# Fitting a minibinder's sheet to bacterial Endonuclease V

Target, bacterial Endonuclease V: MLACLDVDYRSEVTVAACVVFRDWTDAAEAAHHVERGPPAESYEPGQFYRRELPHLLKVLARVPETLEAIVVDGYVWLGEEKPGLGAHLYEALGRAVPVIGVAKTAFHSSNNAVPVLRGQSQRPLFVTAVGLSPTAAAAHIQRMHGDARRPTLLGRVDRLCREA

Starting binder, 88 residues: MLSARIIRSSDGTLYLTLTVKLRGGYRIYVLEFPEDPDEAFRRIAEDPSEDLAEAAYRAYREFAGRNERLRRAIERAFERFRRELRRR

Here is the predicted structure of the unmutated complex.
Amino acid sequence: MLACLDVDYRSEVTVAACVVFRDWTDAAEAAHHVERGPPAESYEPGQFYRRELPHLLKVLARVPETLEAIVVDGYVWLGEEKPGLGAHLYEALGRAVPVIGVAKTAFHSSNNAVPVLRGQSQRPLFVTAVGLSPTAAAAHIQRMHGDARRPTLLGRVDRLCREA
Amino acid sequence: MLSARIIRSSDGTLYLTLTVKLRGGYRIYVLEFPEDPDEAFRRIAEDPSEDLAEAAYRAYREFAGRNERLRRAIERAFERFRRELRRR
């Protein structure tokens, strides 16, 4: 199985969502999970991942399926050997489960990101990875279902956390 | 293959993650790291194996470090859990 994760921060609550799917090309999820938590706390500069990571872990705790890879909204690497959310998730899971990061905006020091153009969009997604090659990760994101910039199931998990 | 990690959140809460390699991928367990070691092992009992409990035990002991009271509490909780597991 595969999973994609997202988090929505609201004034009174934080909502994390997970969509579980079988194949990279699937149009429909196999399962989904939603975890509500307290509103986000302040964070120290340079430690933003400490705010999001617990919410991702709590929603992953609801997933009984075996996972081959996890997709997060954002970067695995923020630059040269600078870990982002995805790298911290990989470490938190014992450096075992591959993590793919998909970001909508370029990060000026992220020279390890692979741009992916989908559908008719001229605005690439930026793919980073740990536990598998960035090129392999980009190929997976490229072939995910949908004819829009964002894959169908990444859009699905975003809506789940926004609407829960 | 089995990995264990302890994660500190910004609010001070600790999480124990256990990642188990199986056919077709990895199974992930996430437990809040309670002050009471017996509660932590009770949560593992919902889907128990000796390998999983031993990995959790090693992670708790590493976290406890030189805290003798905590180390003894963890040891006693683990031994109670192992006795209960073997009775199943």

Three strands of the binder lie across two helical stretches of the target, Leu53 to Ala61 and Glu91 to Leu93, and the loops that follow them, Val63 to Glu68 and Gly94 to Val97. The site mixes nonpolar side chains with exposed backbone and several charges. All structures and binding changes here come from computation, with nothing measured in the lab. Each step is compared with the parent sequence, the best design up to that point.

## The rim and the sheet's edges

Step 1 is S10A/L22E/E35A/A40E. Binder Ser10 grazes target Glu41 and Arg50, Leu22 rests on target Thr66, and the other two positions make no lasting contact. When these substitutions are introduced, the predicted complex is about as tight as before, and the parent stays. Ala10 still brushes Arg50 and Glu22 still meets Thr66, suggesting some tolerance at the rim.

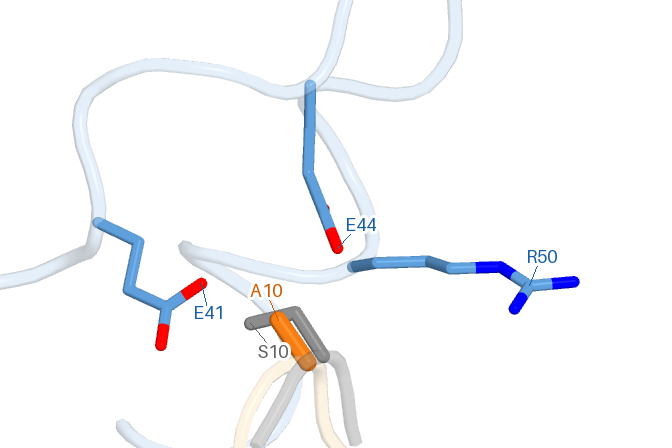
S10A beside target Glu41, Glu44 and Arg50, with the old side chain gray, the new one orange and target residues blue. Each close-up shows one of several predicted models, with close polar atoms joined by dashes; the discussion ignores those that don't recur across predictions.

Step 2 is Y26L, in the third strand. Binder Tyr26 forms a backbone hydrogen bond with target Leu67 and lays its ring against Ala96 and Val97. With Y26L applied, predicted binding is sharply reduced, and the variant is dropped. No reliable bound arrangement emerges. Leucine has the same backbone groups, so the flat ring probably provides a fit that greasiness alone cannot.

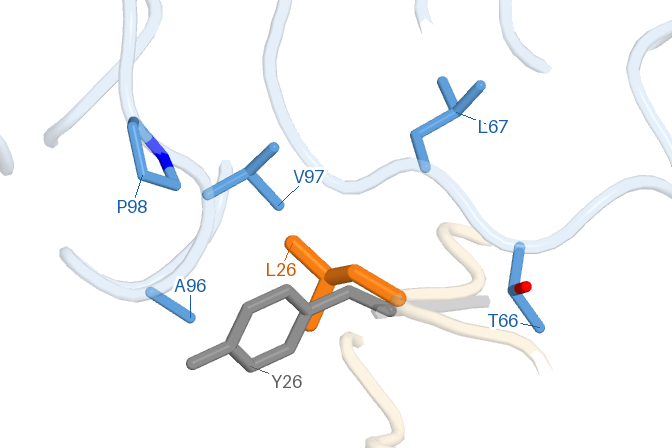
Y26L overlaid on the parent's pose, near target Thr66, Leu67, Ala96, Val97 and Pro98.

Step 3 is R5A/R8P/D11N/G25A. Binder Arg5 hydrogen-bonds to the backbone of target Glu91 and lies against Ala92 and Gly94. Arg8 skims target Arg50, Asp11 sits near the like-charged Glu41, and Gly25 skims Thr66 to Glu68. This binder is predicted to bind more weakly than the parent and is set aside. Asn11 now meets Glu41 and Ala25 meets Thr66, but Ala5 only brushes Ala92. The lost arginine contacts or a proline within a strand could each be responsible.

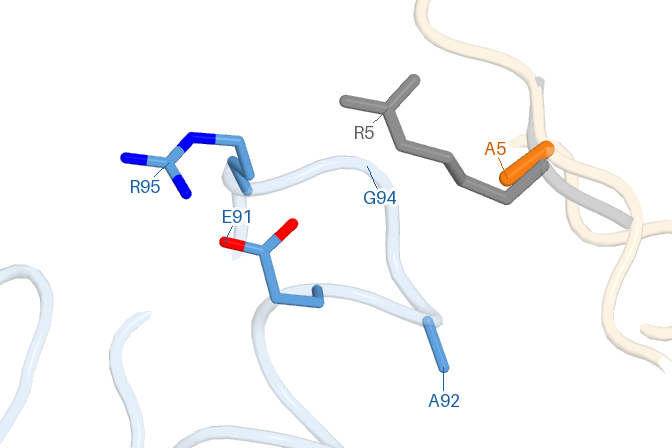
R5A with target Glu91, Ala92, Gly94 and Arg95.

Step 4 is G24R, at a binder loop glycine in faint contact with target Met1, Thr66 and Glu68. When it enters the parent sequence, modelled binding is essentially unchanged, so it is not kept. Arg24 forms a salt bridge with Glu68, but an exposed ion pair may gain little over contact with water.

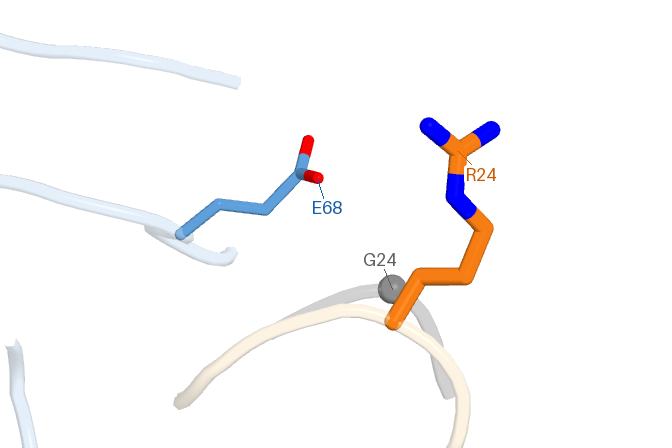
G24R with target Glu68.

## The first helix and the face of the sheet

Step 5 is A40M, in the binder's first helix, where alanine has no lasting target contact. Predicted affinity following A40M turns out higher, and this becomes the parent sequence. Met40 makes no lasting contact either. Binder Thr17 gains packing on target Leu93 while Ile7 loses Leu57. The contacts do not explain the gain, though methionine may help the helix support the sheet.

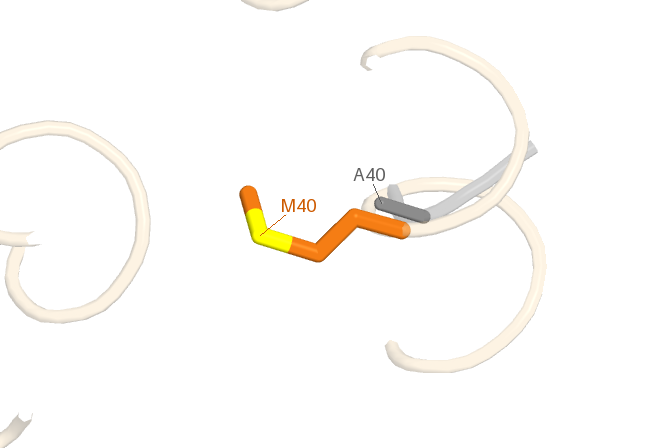
A40M in the superimposed binders, with no target residue close enough to draw.

Step 6 is Y26W, replacing the binder tyrosine that bonds with target Leu67 and covers Ala96 and Val97. With tryptophan present, the binder's hold is expected to loosen, and the parent stays. Trp26 keeps all these contacts and also reaches target Pro98. Given the leucine result, this spot seems to prefer tyrosine's particular size and shape.

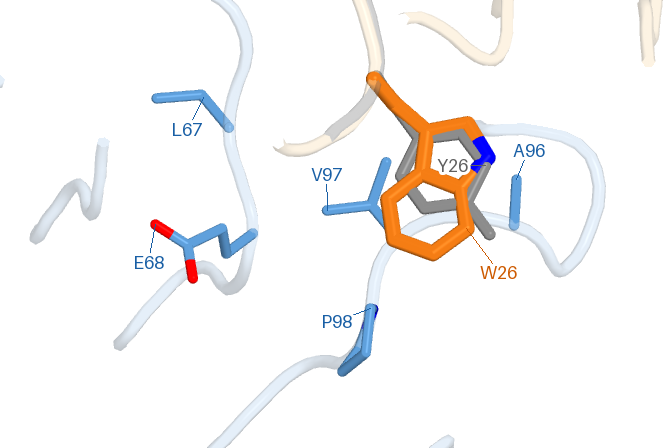
Y26W with target Leu67, Glu68, Ala96, Val97 and Pro98.

Step 7 is S3H/I7L/S9V/Y26W. Binder Ser3, Ile7 and Ser9 touch target Gly94, Ala92 and Pro54 respectively, and Tyr26 sits as before. When these are introduced, the modelled complex is weaker, and none is adopted. His3 adds target Ala96, Leu7 reaches Leu57, Val9 keeps Pro54, and Trp26 bonds to the Ala96 backbone. However, binder Tyr15 leaves Pro54 and Thr17 leaves Leu57. Tryptophan, unfavorable alone, is a likely contributor.

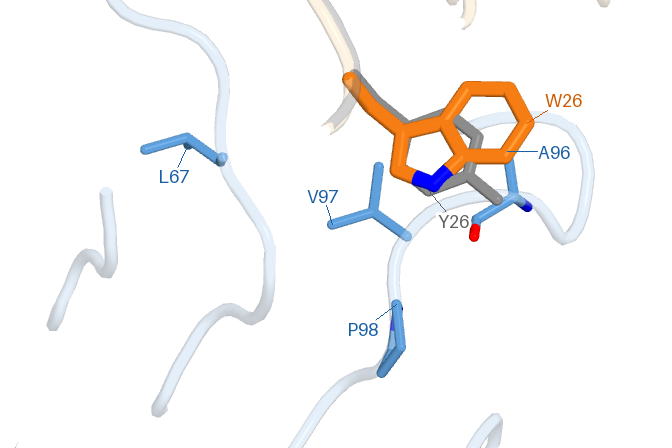
Y26W with target Leu67, Ala96, Val97 and Pro98.

## The first strand and its surroundings

Step 8 is R5D. In this parent, binder Arg5 forms both a backbone hydrogen bond and a salt bridge with target Glu91, and packs against Ala92 and Gly94, near the like-charged Arg95. With R5D applied, predicted binding falls steeply, so arginine stays. Asp5 only grazes Glu91 and Ala92, and binder Ser3 and Thr17 lose packing too. Aspartate is probably too short, and its charge is poorly suited to Glu91.

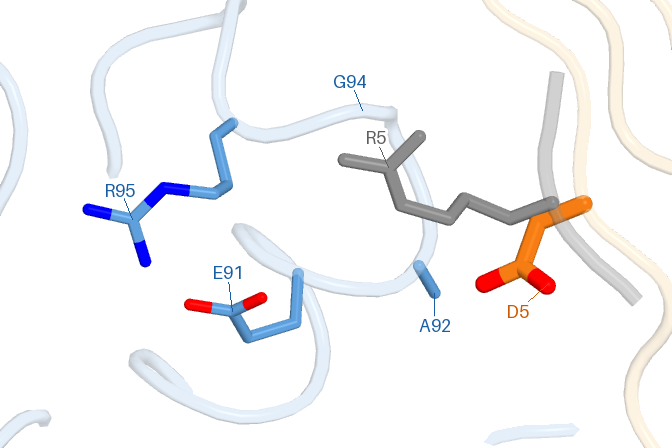
R5D with target Glu91, Ala92, Gly94 and Arg95.

Step 9 is S10A/R23E/S49F/Y57R. Binder Ser10 here hydrogen-bonds to target Glu41, Arg23 brushes target Thr66, and Ser49 and Tyr57 have no lasting target contact. The variant is computed to bind less strongly than the parent, which is retained. Ala10 trades the hydrogen bond for packing on target Arg50, and Glu23 still brushes Thr66. Binder Ile7 regains Leu57 as Thr17 loses Leu93. These small shifts point to no single cause.

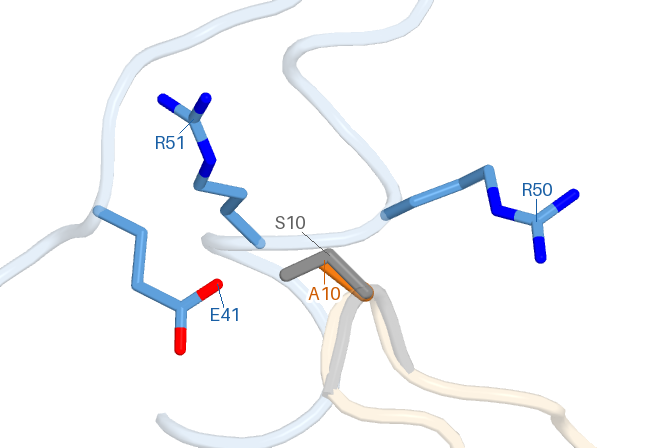
S10A with target Glu41, Arg50 and Arg51.

Step 10 is R5Y, at the binder arginine that engages target Glu91, Ala92 and Gly94. When it is introduced into the parent, predicted binding is greatly weakened, and it is discarded. Tyr5 packs on Glu91 and Ala92 but makes neither polar link. Together with the alanine and aspartate variants, this suggests a need for a long, positive hydrogen-bond donor.

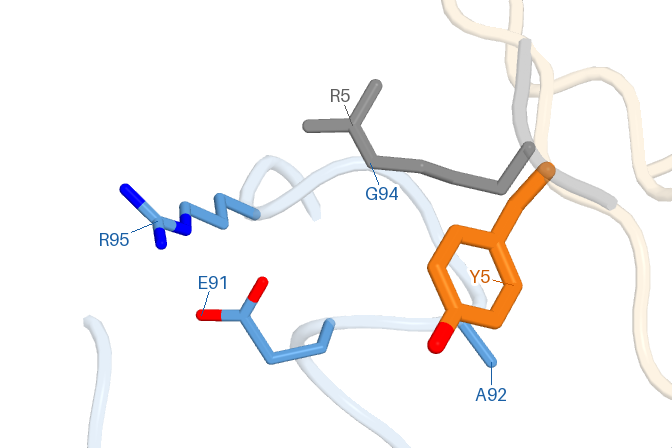
R5Y with target Glu91, Ala92, Gly94 and Arg95.

Step 11 is S3R/S9V/S10D/T19A. Binder Ser3 touches target Gly94, Ser9 touches Pro54, and Ser10 bonds to Glu41. Thr19 bonds to the backbone of target Leu93 and rests on Ala96. Computed affinity after these substitutions comes out higher, and all four pass into the new parent sequence.

Arg3 hydrogen-bonds to the backbones of target Gly94 and Arg95 and packs on Gly94 and Ala96. Val9 keeps Pro54, while Asp10 and Ala19 make little or no contact. Binder Tyr15 gains target Leu57, and Arg23 and Gly24 gain backbone hydrogen bonds to Thr66, although Thr17 loses Leu93 and Ile28 loses Val97. Arginine suits the exposed carbonyls at a helix end, which may explain the gain, but no substitution is tested alone.

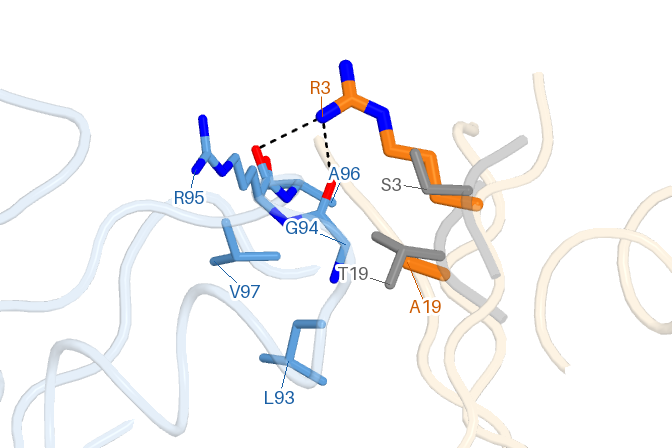
S3R and T19A with target Leu93, Gly94, Arg95, Ala96 and Val97.

## The outer strands and the loop beside Thr66

Step 12 is R3E/R8I/R27T/I28V. Binder Arg3 holds the target backbone at Gly94 and Arg95, Arg8 has no lasting contact, Arg27 lies on target Pro64, and Ile28 on Leu93. With this set present, the hold is predicted to loosen drastically, so the parent stands. The binder finds no convincing placement. Glutamate cannot donate arginine's hydrogen bonds, and shorter side chains at 27 and 28 may also leave gaps.

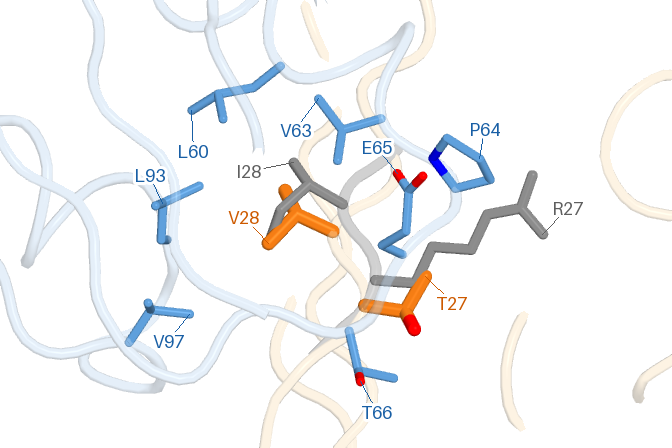
I28V and R27T near target Leu60, Val63 to Thr66, Leu93 and Val97.

Step 13 is G24V, at the binder glycine whose backbone now bonds to target Thr66. When valine is introduced, the modelled complex is far weaker, and glycine stays. Val24 keeps that bond and touches target Glu68, but binder Arg23 loses its own bond to Thr66. Arginine was tolerated here in an earlier parent, so the trouble may be valine's branching close to the backbone, or a loop now more closely fitted.

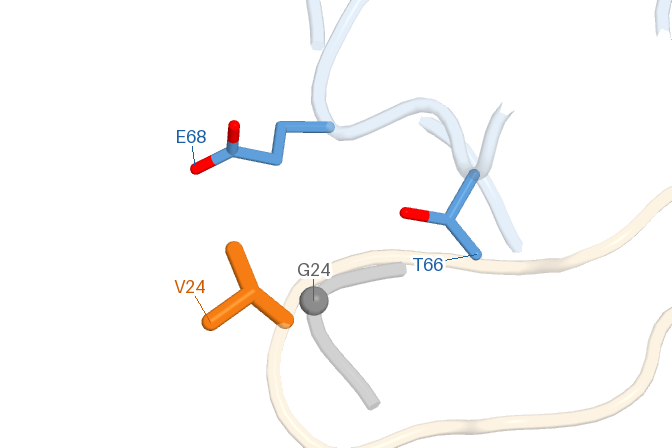
G24V with target Thr66 and Glu68.

Step 14 is R3L/L22D/R23K/V30T. Besides Arg3 at target Gly94 and Arg95, it changes binder Leu22 and Arg23, both against target Thr66, and Val30, which covers target Leu57 and Ala61. With these applied, expected binding is heavily reduced, and the set is rejected. No dependable complex is modelled. Leucine cannot make the Arg3 bonds, and threonine brings a hydroxyl onto a nonpolar patch. Either could contribute.

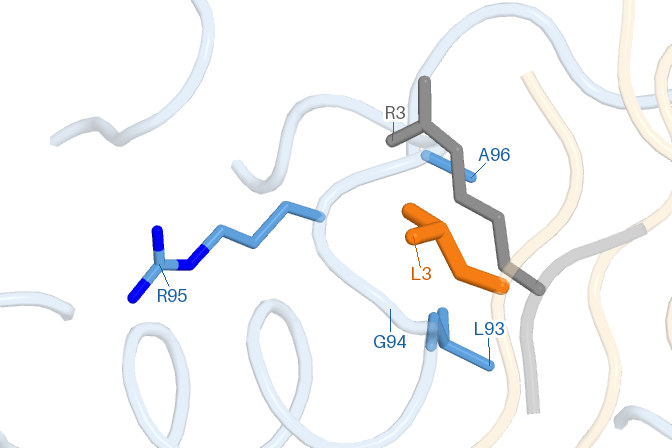
R3L near target Leu93, Gly94, Arg95 and Ala96.

Step 15 is R3K/Y15F/Y26D/E32K. Arg3 and Tyr26 flank target Ala96, binder Tyr15 spans target Pro54, Leu57 and Lys58, and binder Glu32 forms a salt bridge with Lys58. This variant is predicted to bind far more weakly than the parent and goes no further. Its position on the target is uncertain. Losing the ring at 26 and setting lysine opposite Lys58 are both plausible causes, so R3K and Y15F cannot be judged individually.

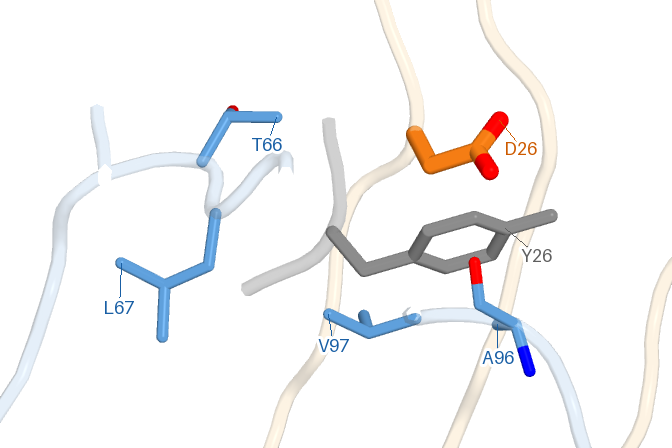
Y26D near target Thr66, Leu67, Ala96 and Val97.

## The middle of the sheet and the helices behind it

Step 16 is A19T/R23E/M40A/E46S. Binder Ala19 grazes target Leu93 and Ala96, Arg23 bonds to Thr66 through its backbone, and Met40 and Glu46 make no lasting target contact. When these enter the parent, computed binding is severely weakened, and they are dropped. Thr19 recovers its bond to Leu93, but Glu23 only skims Thr66, Arg3 loses target Arg95 and Ala96, and Tyr15 loses Pro54. Threonine may crowd Arg3, though the set also undoes the favorable A40M.

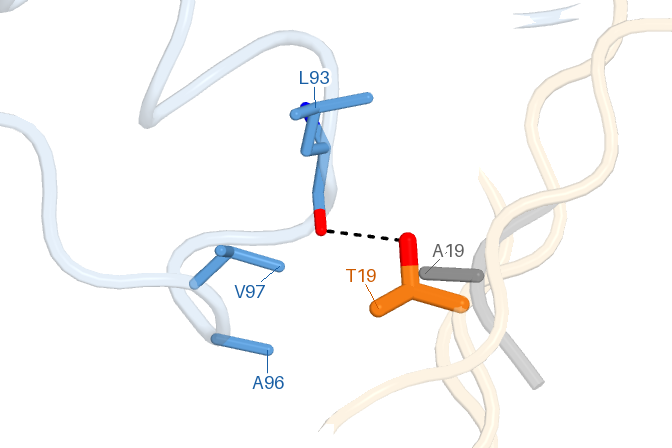
A19T with target Leu93, Ala96 and Val97.

Step 17 is I7F/R23E/A45G/F63L. Binder Ile7 sits on target Leu57 and Ala92, Arg23 bonds to Thr66, and the helical Ala45 and Phe63 have no lasting target contact. Predicted affinity turns out much lower, and the parent is kept. Phe7 additionally reaches target Leu53, Glu23 keeps the backbone bond, and binder Asp10 pairs with target Arg50, but Tyr15 loses Leu57. The ring may displace Tyr15, or the helix substitutions may unsettle the fold.

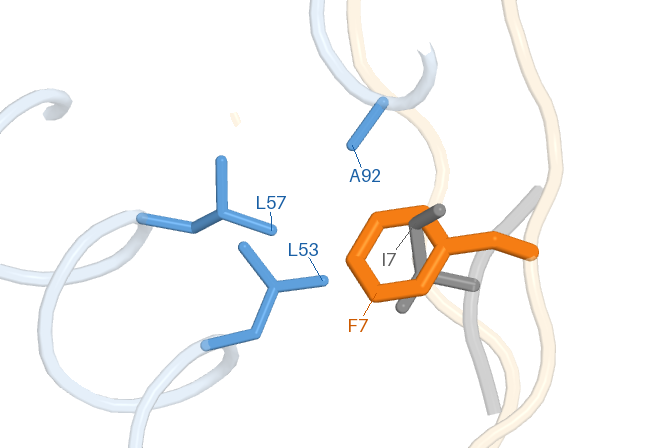
I7F with target Leu53, Leu57 and Ala92.

## The interface as a whole

The best design is the product of step 11, carrying S3R/S9V/S10D/T19A/A40M. It is predicted to bind far better than the start, with a confidently modelled interface.

Its sequence: MLRARIIRVDDGTLYLTLAVKLRGGYRIYVLEFPEDPDEMFRRIAEDPSEDLAEAAYRAYREFAGRNERLRRAIERAFERFRRELRRR

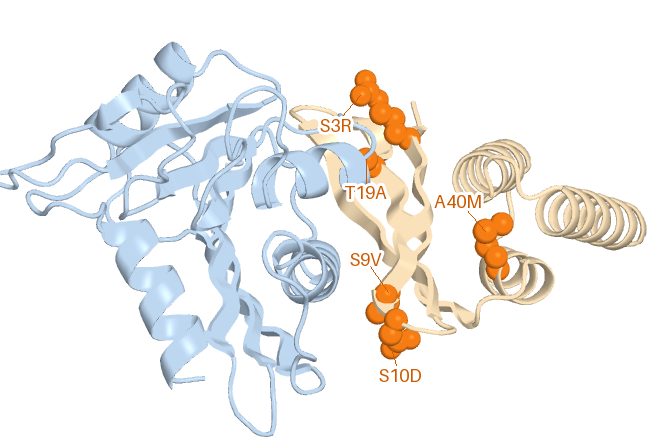
The final complex, with the target pale blue, the binder pale orange and side chains that differ from the start as orange spheres.

The predictions most clearly favor arginine at binder position 5, against target Glu91, and tyrosine at 26, over target Ala96 and Val97 with its backbone bonded to Leu67. They also appear to favor arginine at 3, reaching the Gly94 and Arg95 backbone, with a small neighbor at 19, though that evidence comes only from combined substitutions.

Between these anchors, the favored design covers target Pro54, Leu57, Ala61, Ala92 and Leu93 with Ile7, Val9, Tyr15, Thr17, Ile28 and Val30. At the edges, binder Glu32 pairs with target Lys58, Arg27 lies on Pro64, and the backbones of Arg23 and Gly24 bond to Thr66. Methionine is preferred to alanine at binder position 40, despite making no lasting contact.

The predictions argue against aspartate or tyrosine at 5, leucine or tryptophan at 26, and valine at 24. Glutamate at 23 is also suspect, since every set containing it fares worse, although it is never tried alone. An added salt bridge or a larger ring does not by itself improve predicted binding.